# Tuning a nanobody against a putative zinc ribbon protein

The target is a putative zinc ribbon domain-containing protein from unclassified Bacteroidota, and the sequence used here may be just one domain of it.

Target sequence: MEKQICQSCGITLTEENKGLNADKSQNEEYCHYCFNYGEFTEPKMTLDLQIKKLSEMAISNFNLSEDEALTMAKKTLPKLKRWQH

The binder is a 119-residue nanobody (VHH).

Starting design: QVQLVESGGGLVQAGGTLKLSCAASGSSISNLGMAWYRQAPGKQRELVASINTRGSTEYADSVKGRFTISKDNAENTLYLRMNSLKPEDTAVYYCKAMTIEDDLLSEYWGQGTQVTVSS

Predicted starting complex, target first:
């Protein structure tokens, strides 16, 4: 089965972390950290800032070097729907 | 798939001590970033303490000096030792784990264990 991931931050979606649409139904594309009640929680977020945020979280939580974290974030995030142009 | 099961909650008088456990399965906790969160009725879930894969810890200001997070890799279990408990520590306590697998970030939550601190 294909894994669903948040199209803004890349976290794997679960029944518990999906964001909510304006009508309070579950959003199937974004997690609740990024999207709530029909709106992005950080509407001015940019791809560059999301890359920095993800890489910092990865360094903080895991045994990744700075280069490993940036490589992972730069490989993953530009492909997501929110960042496609 | 990582599964997390919390235990050790209960009723305790103010000033008391409890030790919470979070048994993990499906992955070694040495590879997981892990944390304890808590949620009191009507409030947002908040971070209590975290421990990364290198063993570095962080604590919320409200619990610093009273709570200790630790891992036991042999038992594949995360702990939260809570000393000098106060009524405001009353909450459901949740264990959280984070993994990176094939560049995919996943989070996992336990079902929670109730801690009630009476005055």
């Amino acid at each position: 089965m294909e894994k669903q991931i948040c199209q803004s931050c890349g976290i794997t979606l679960t029944e518990e972390n999906k964001g909510l649409n304006a009508d309070k139904s579950q959003n199937e594309e974004y997690c609740h950290y990024c999207f709530n009640y029909g709106e992005f929680t950080e509407p001015k977020m940019t791809l560059d800032l999301q890359i920095k945020k993800l890489s910092e979280m990865a360094i903080s939580n895991f045994n990744l070097s700075e280069d490993e974290a940036l490589t992972m974030a730069k490989k993953t995030l530009p492909k997501l729907k929110r960042w496609q142009h | 798939q990582v599964q997390l099961v919390e235990s050790g909650g209960g009723l305790v008088q103010a000033g008391g001590t409890l030790k919470l456990s979070c048994a993990a399965s499906g992955s070694s906790i040495s590879n997981l970033g892990m944390a304890w969160y808590r949620q009191a009725p009507g409030k947002q879930r908040e971070l209590v303490a975290s421990i990364n894969t290198r063993g570095s810890t962080e604590y919320a200001d409200s619990v610093k000096g009273r709570f200790t997070i630790s891992k036991d890799n042999a038992e594949n279990t995360l702990y939260l030792r809570m000393n000098s408990l106060k009524p405001e520590d009353t909450a459901v306590y949740y264990c959280k784990a984070m993994t990176i697998e094939d560049d995919l970030l996943s989070e996992y939550w336990g079902q929670g264990t109730q801690v009630t601190v009476s005055s």

The site combines helical residues of the target, including M57, N61, M72 and K75, with loop residues such as I11, T12, Y33 and F62. The binder's CDR2 meets the stretch from S60 to N63, while CDR3 reaches across the rest.

All structures and binding effects here are computational predictions, with no experimental measurements behind them. Numbering runs sequentially along each chain and follows no antibody scheme. Each candidate is built on and compared with the best design so far, called the parent.

## G33A

Applied to the starting design, G33A yields a tighter predicted binder. In CDR1, glycine only grazes the target's N61 and F62, whereas alanine packs against both. The binder's T53 also gains a hydrogen bond to the backbone of N61. The added methyl group probably fills a small gap, and this candidate becomes the parent.

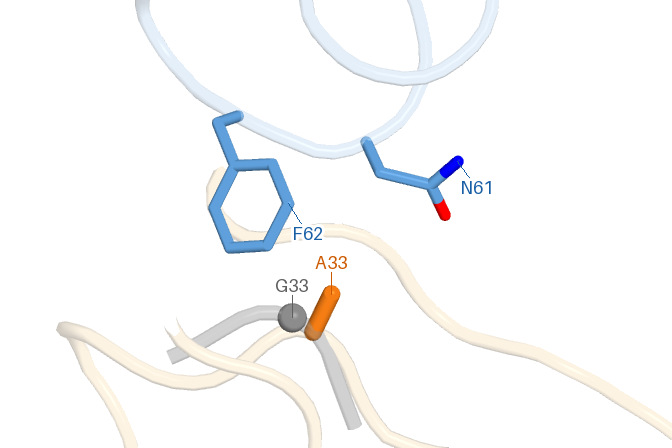
G33A beside target N61 and F62, with the old side chain in gray, the new one in orange and target residues in blue. These views use one predicted model apiece and draw its polar contacts as dashes; the text follows the consensus of the predictions, so the two can differ.

## S106L

Swap in S106L and the binder ends up weaker in the prediction. This CDR3 serine hydrogen-bonds to the target's T12, while leucine, lacking a hydroxyl, can only rest against it. Either the lost bond or the added bulk could be responsible. The parent keeps serine.

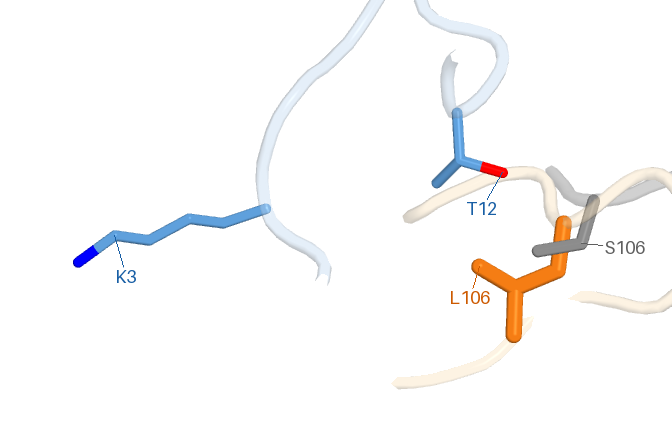
S106L with target K3 and T12.

## L105F

As for L105F, the binder is expected to bind about as well as before. This CDR3 leucine packs on the target's I11, M57 and F62, and its backbone hydrogen-bonds to T12. Phenylalanine preserves those bonds and gives up I11 but reaches the target's L54, A58 and M72. The wider hydrophobic contact brings no clear gain, so leucine stays.

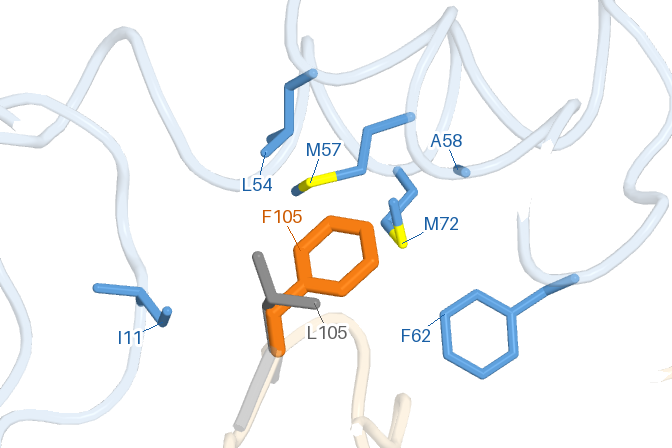
L105F among target I11, L54, M57, A58, F62 and M72.

## E58D

Relative to the parent, E58D does not alter the predicted association. Neither acidic residue makes a lasting target contact from this CDR2 position, which plausibly explains why shortening the side chain matters so little. The edit is not kept.

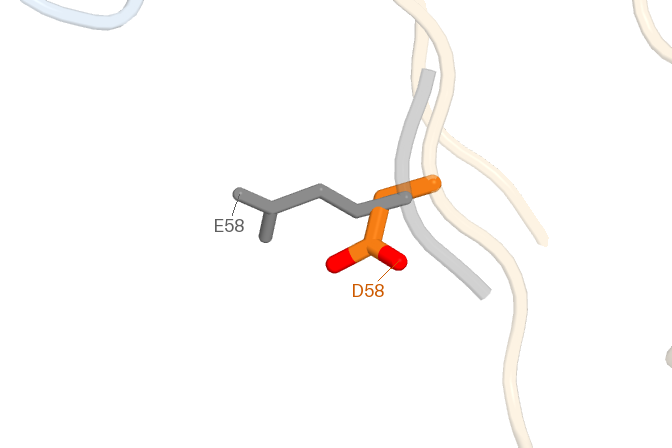
E58D, with no target residue near enough to draw.

## R54N

R54N leaves computed binding unchanged. The CDR2 arginine hydrogen-bonds to the target's N63, and the shorter, neutral asparagine packs against it instead. That bond appears dispensable, though the parent retains arginine.

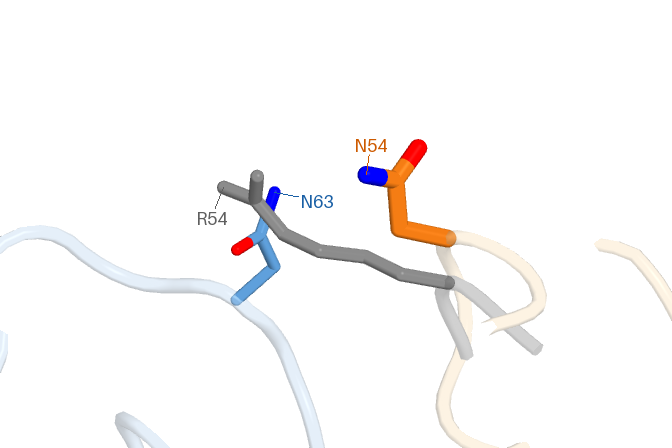
R54N next to target N63.

## S106I

Applied to the parent, S106I yields a looser predicted binder. Serine's hydrogen bond to the target's T12 disappears, and isoleucine makes only glancing contact in return. Like leucine, this larger nonpolar residue seems a poor match for the spot and is dropped.

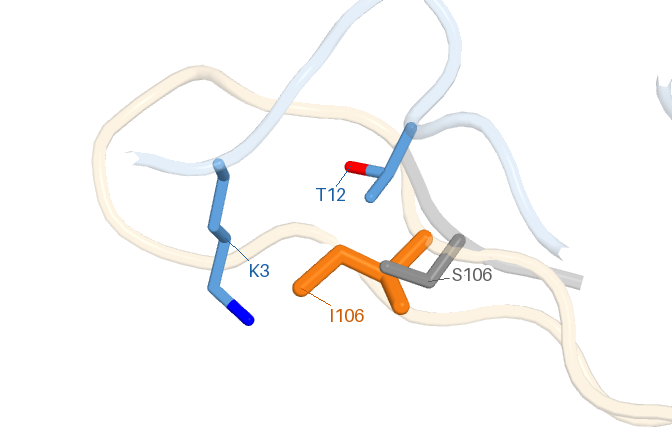
S106I with target K3 and T12.

## S106T

Swap in S106T and the modelled binder ends up weaker. Threonine keeps the hydrogen bond to the target's T12 and packs on it too, while the binder's W109 picks up the target's E16. These contacts do not explain the decline, but they suggest a hydroxyl alone is not enough. All three replacements are bigger than serine and branched, so size or shape may be the problem. Serine stays.

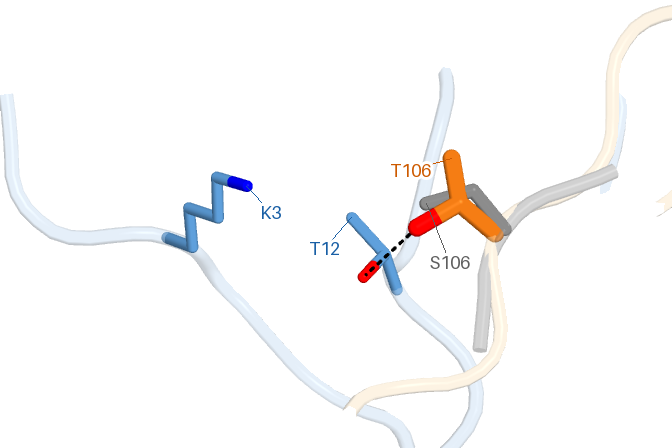
S106T with target K3 and T12.

## L105I

With L105I, the binder is predicted to bind about as well as before. Isoleucine holds on to the target's I11 and M57 and the backbone-to-backbone bond with T12, but loses F62. The binder's M98 gains packing on the target's M57 and N61, perhaps offsetting losses here and nearby. The parent is unchanged.

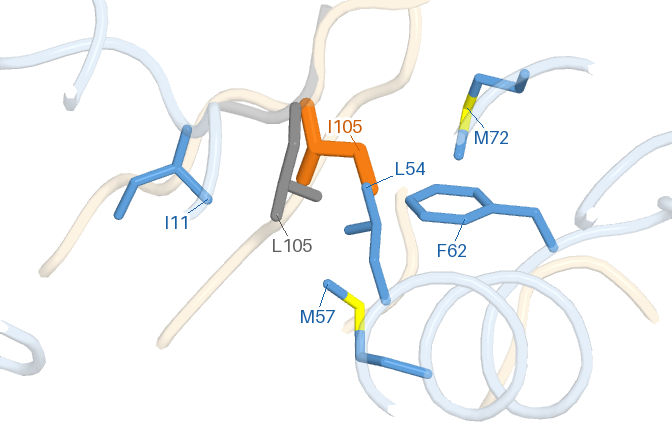
L105I among target I11, L54, M57, F62 and M72.

## L104G

Relative to the parent, L104G greatly weakens the predicted association. The leucine only brushes the target's K3, I5 and T12, and glycine only brushes G10 and T76. The larger changes lie elsewhere in CDR3: D103 loses its salt bridge to the target's K75 and its packing on M72, and E107 comes off the target's I11. A new salt bridge from binder E101 to target K3 does not make up for this.

Glycine allows many backbone conformations, so it may unsettle a loop that leucine helps to shape. The edit is discarded.

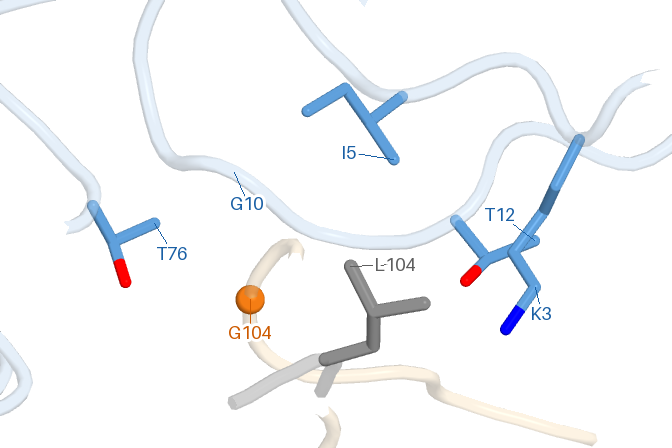
L104G with target K3, I5, G10, T12 and T76.

## I100L

I100L strengthens predicted binding. In CDR3, isoleucine packs on the target's F62 and M72, while leucine keeps F62 and exchanges M72 for L64. The two side chains are equal in size and similarly hydrophobic, so the gain probably comes from shape, with leucine branching farther from the backbone. The parent now carries G33A/I100L.

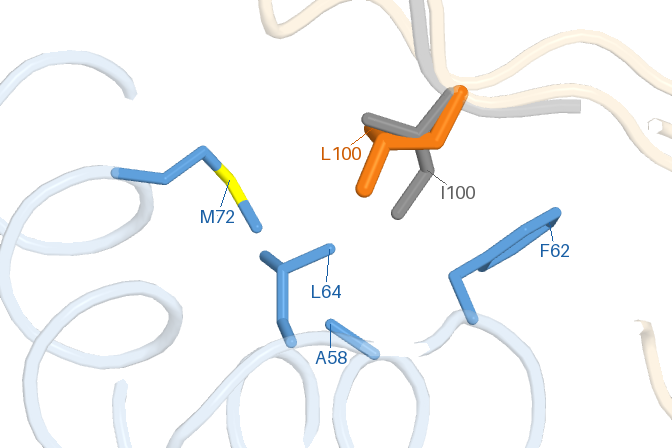
I100L among target A58, F62, L64 and M72.

## A33E

Applied to this parent, A33E yields a looser binder in the model. Glutamate packs on the target's N61 and F62 just as alanine does, so no lost contact accounts for the result. A long, charged side chain may be costly to fit beside an aromatic ring with no salt bridge to compensate. Alanine stays.

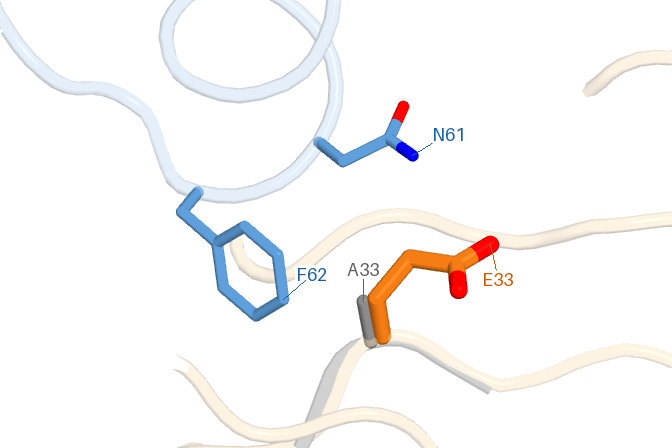
A33E beside target N61 and F62.

## A33N

Swap in A33N and the binder is expected to end up weaker. Asparagine also touches the target's N61 and F62, and it is neutral, so charge cannot be the whole story at this position. Taken with glycine and glutamate, it suggests a space suited to a small nonpolar group. The parent keeps alanine.

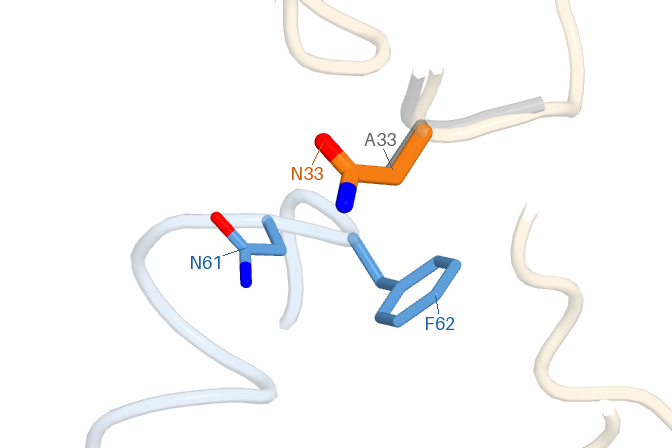
A33N beside target N61 and F62.

## L104I

As for L104I, predicted binding ends up about where it was. In the current parent, leucine packs on the target's K3, and isoleucine does the same. Unlike glycine, another bulky aliphatic residue seems able to support the loop. With nothing gained, leucine remains.

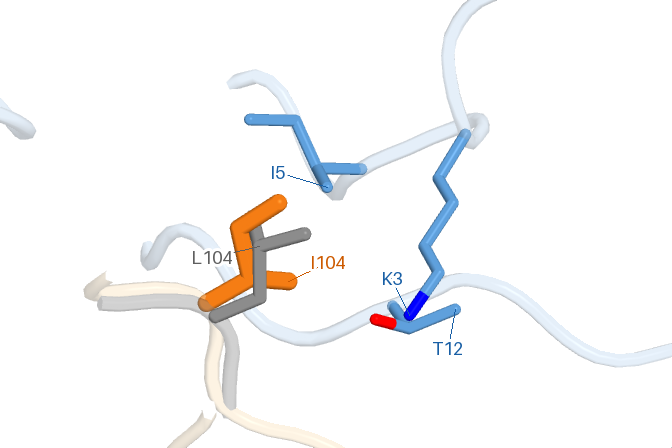
L104I with target K3, I5 and T12.

## L105F on the G33A/I100L parent

Relative to this parent, L105F does not alter the computed association. The ring now retains all of leucine's target partners, including I11, and adds L54, A58 and M72, although the binder's E107 loses its own packing on I11. Touching more of the target again earns no advantage, and the edit is set aside.

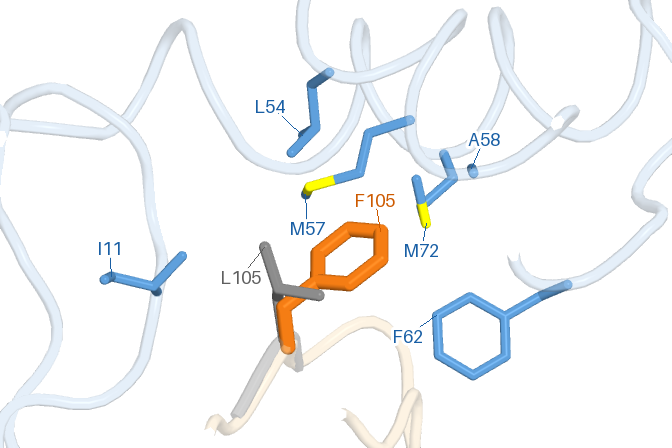
L105F among target I11, L54, M57, A58, F62 and M72.

## L105I on the G33A/I100L parent

L105I leaves predicted binding unchanged. Isoleucine again keeps the target's I11 and M57 and the backbone-to-backbone bond with T12, while letting go of F62. Neighboring contacts shift, with binder S106 now packing on T12, but the position appears to tolerate the different branching. Leucine stays.

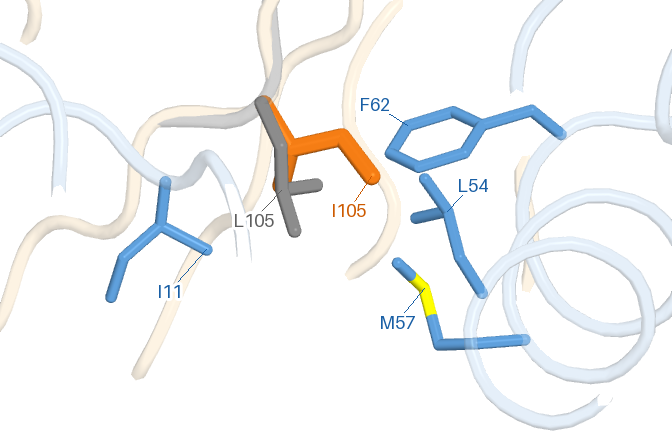
L105I among target I11, L54, M57 and F62.

## R54L

Applied to the parent, R54L yields an equivalent binder in the prediction. Arginine both packs on and hydrogen-bonds to the target's N63, and leucine keeps only the packing. As with asparagine, neither the charge nor the bond seems to be missed. The edit is not carried forward.

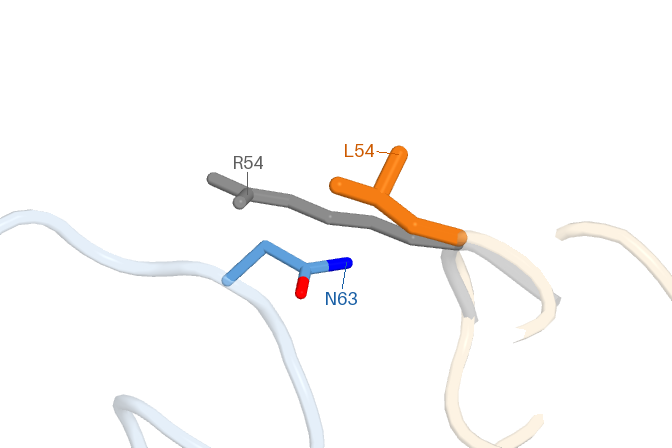
R54L next to target N63.

## T99E

Swap in T99E and the modelled binder binds much like the parent. Threonine and glutamate both make only marginal contact with the target's F62 from this CDR3 position. The new charge finds no target partner and apparently does no harm, and threonine is retained.

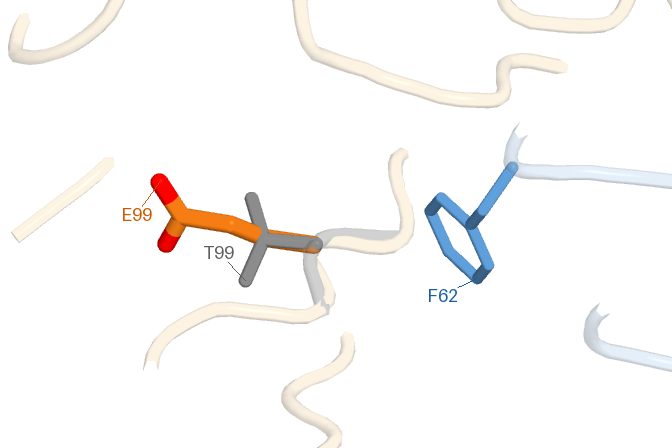
T99E near target F62.

## L105M

With L105M, the binder is expected to bind about as well as before. Flexible methionine packs on the target's F62 but gives up I11 and M57. Every residue tried here is hydrophobic and preserves the backbone-to-backbone bond with T12, which may matter more than the exact packing. The parent stands.

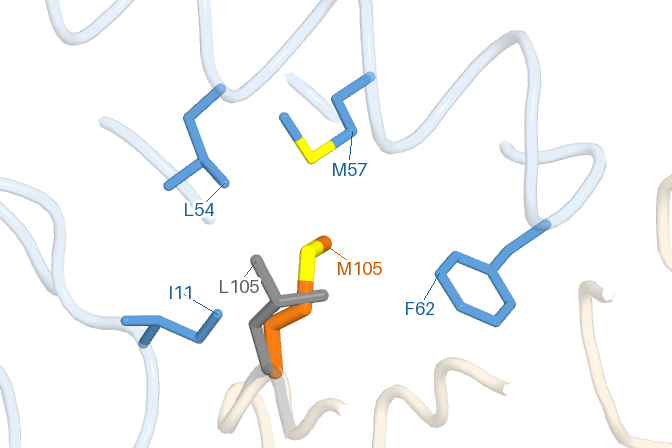
L105M among target I11, L54, M57 and F62.

## The final design

The best design overall carries G33A/I100L. It is predicted to bind far better than the starting design, and its interface is modelled with confidence.

Final sequence: QVQLVESGGGLVQAGGTLKLSCAASGSSISNLAMAWYRQAPGKQRELVASINTRGSTEYADSVKGRFTISKDNAENTLYLRMNSLKPEDTAVYYCKAMTLEDDLLSEYWGQGTQVTVSS

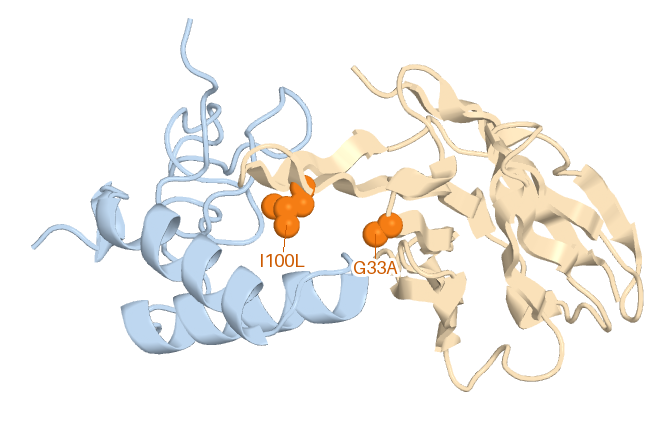
The final complex, with the target in pale blue, the binder in pale orange and the side chains that differ from the start as orange spheres.

## What this target wants from a binder

The predictions favor well-fitted nonpolar side chains around the target's F62: alanine at binder position 33 and leucine at 100. Position 105 joins this hydrophobic cluster and pairs its backbone with the target's T12, with leucine, isoleucine, phenylalanine and methionine all serving about equally. On either side of it, the predictions favor a bulky aliphatic residue at 104 and serine at 106.

Polar contacts complete the modelled interface. Binder N52 and T53 hydrogen-bond to the target's backbone at S60 and N61, D103 forms a salt bridge with K75, and E107 hydrogen-bonds to the target's N17 and Y33. None of these binder residues was edited, so their importance is inferred from structure alone. Binder positions 54, 58 and 99 tolerate the edits tried, without predicted benefit.

The predictions argue against glycine or larger polar residues at binder position 33, bigger branched residues at 106 and, above all, glycine at 104.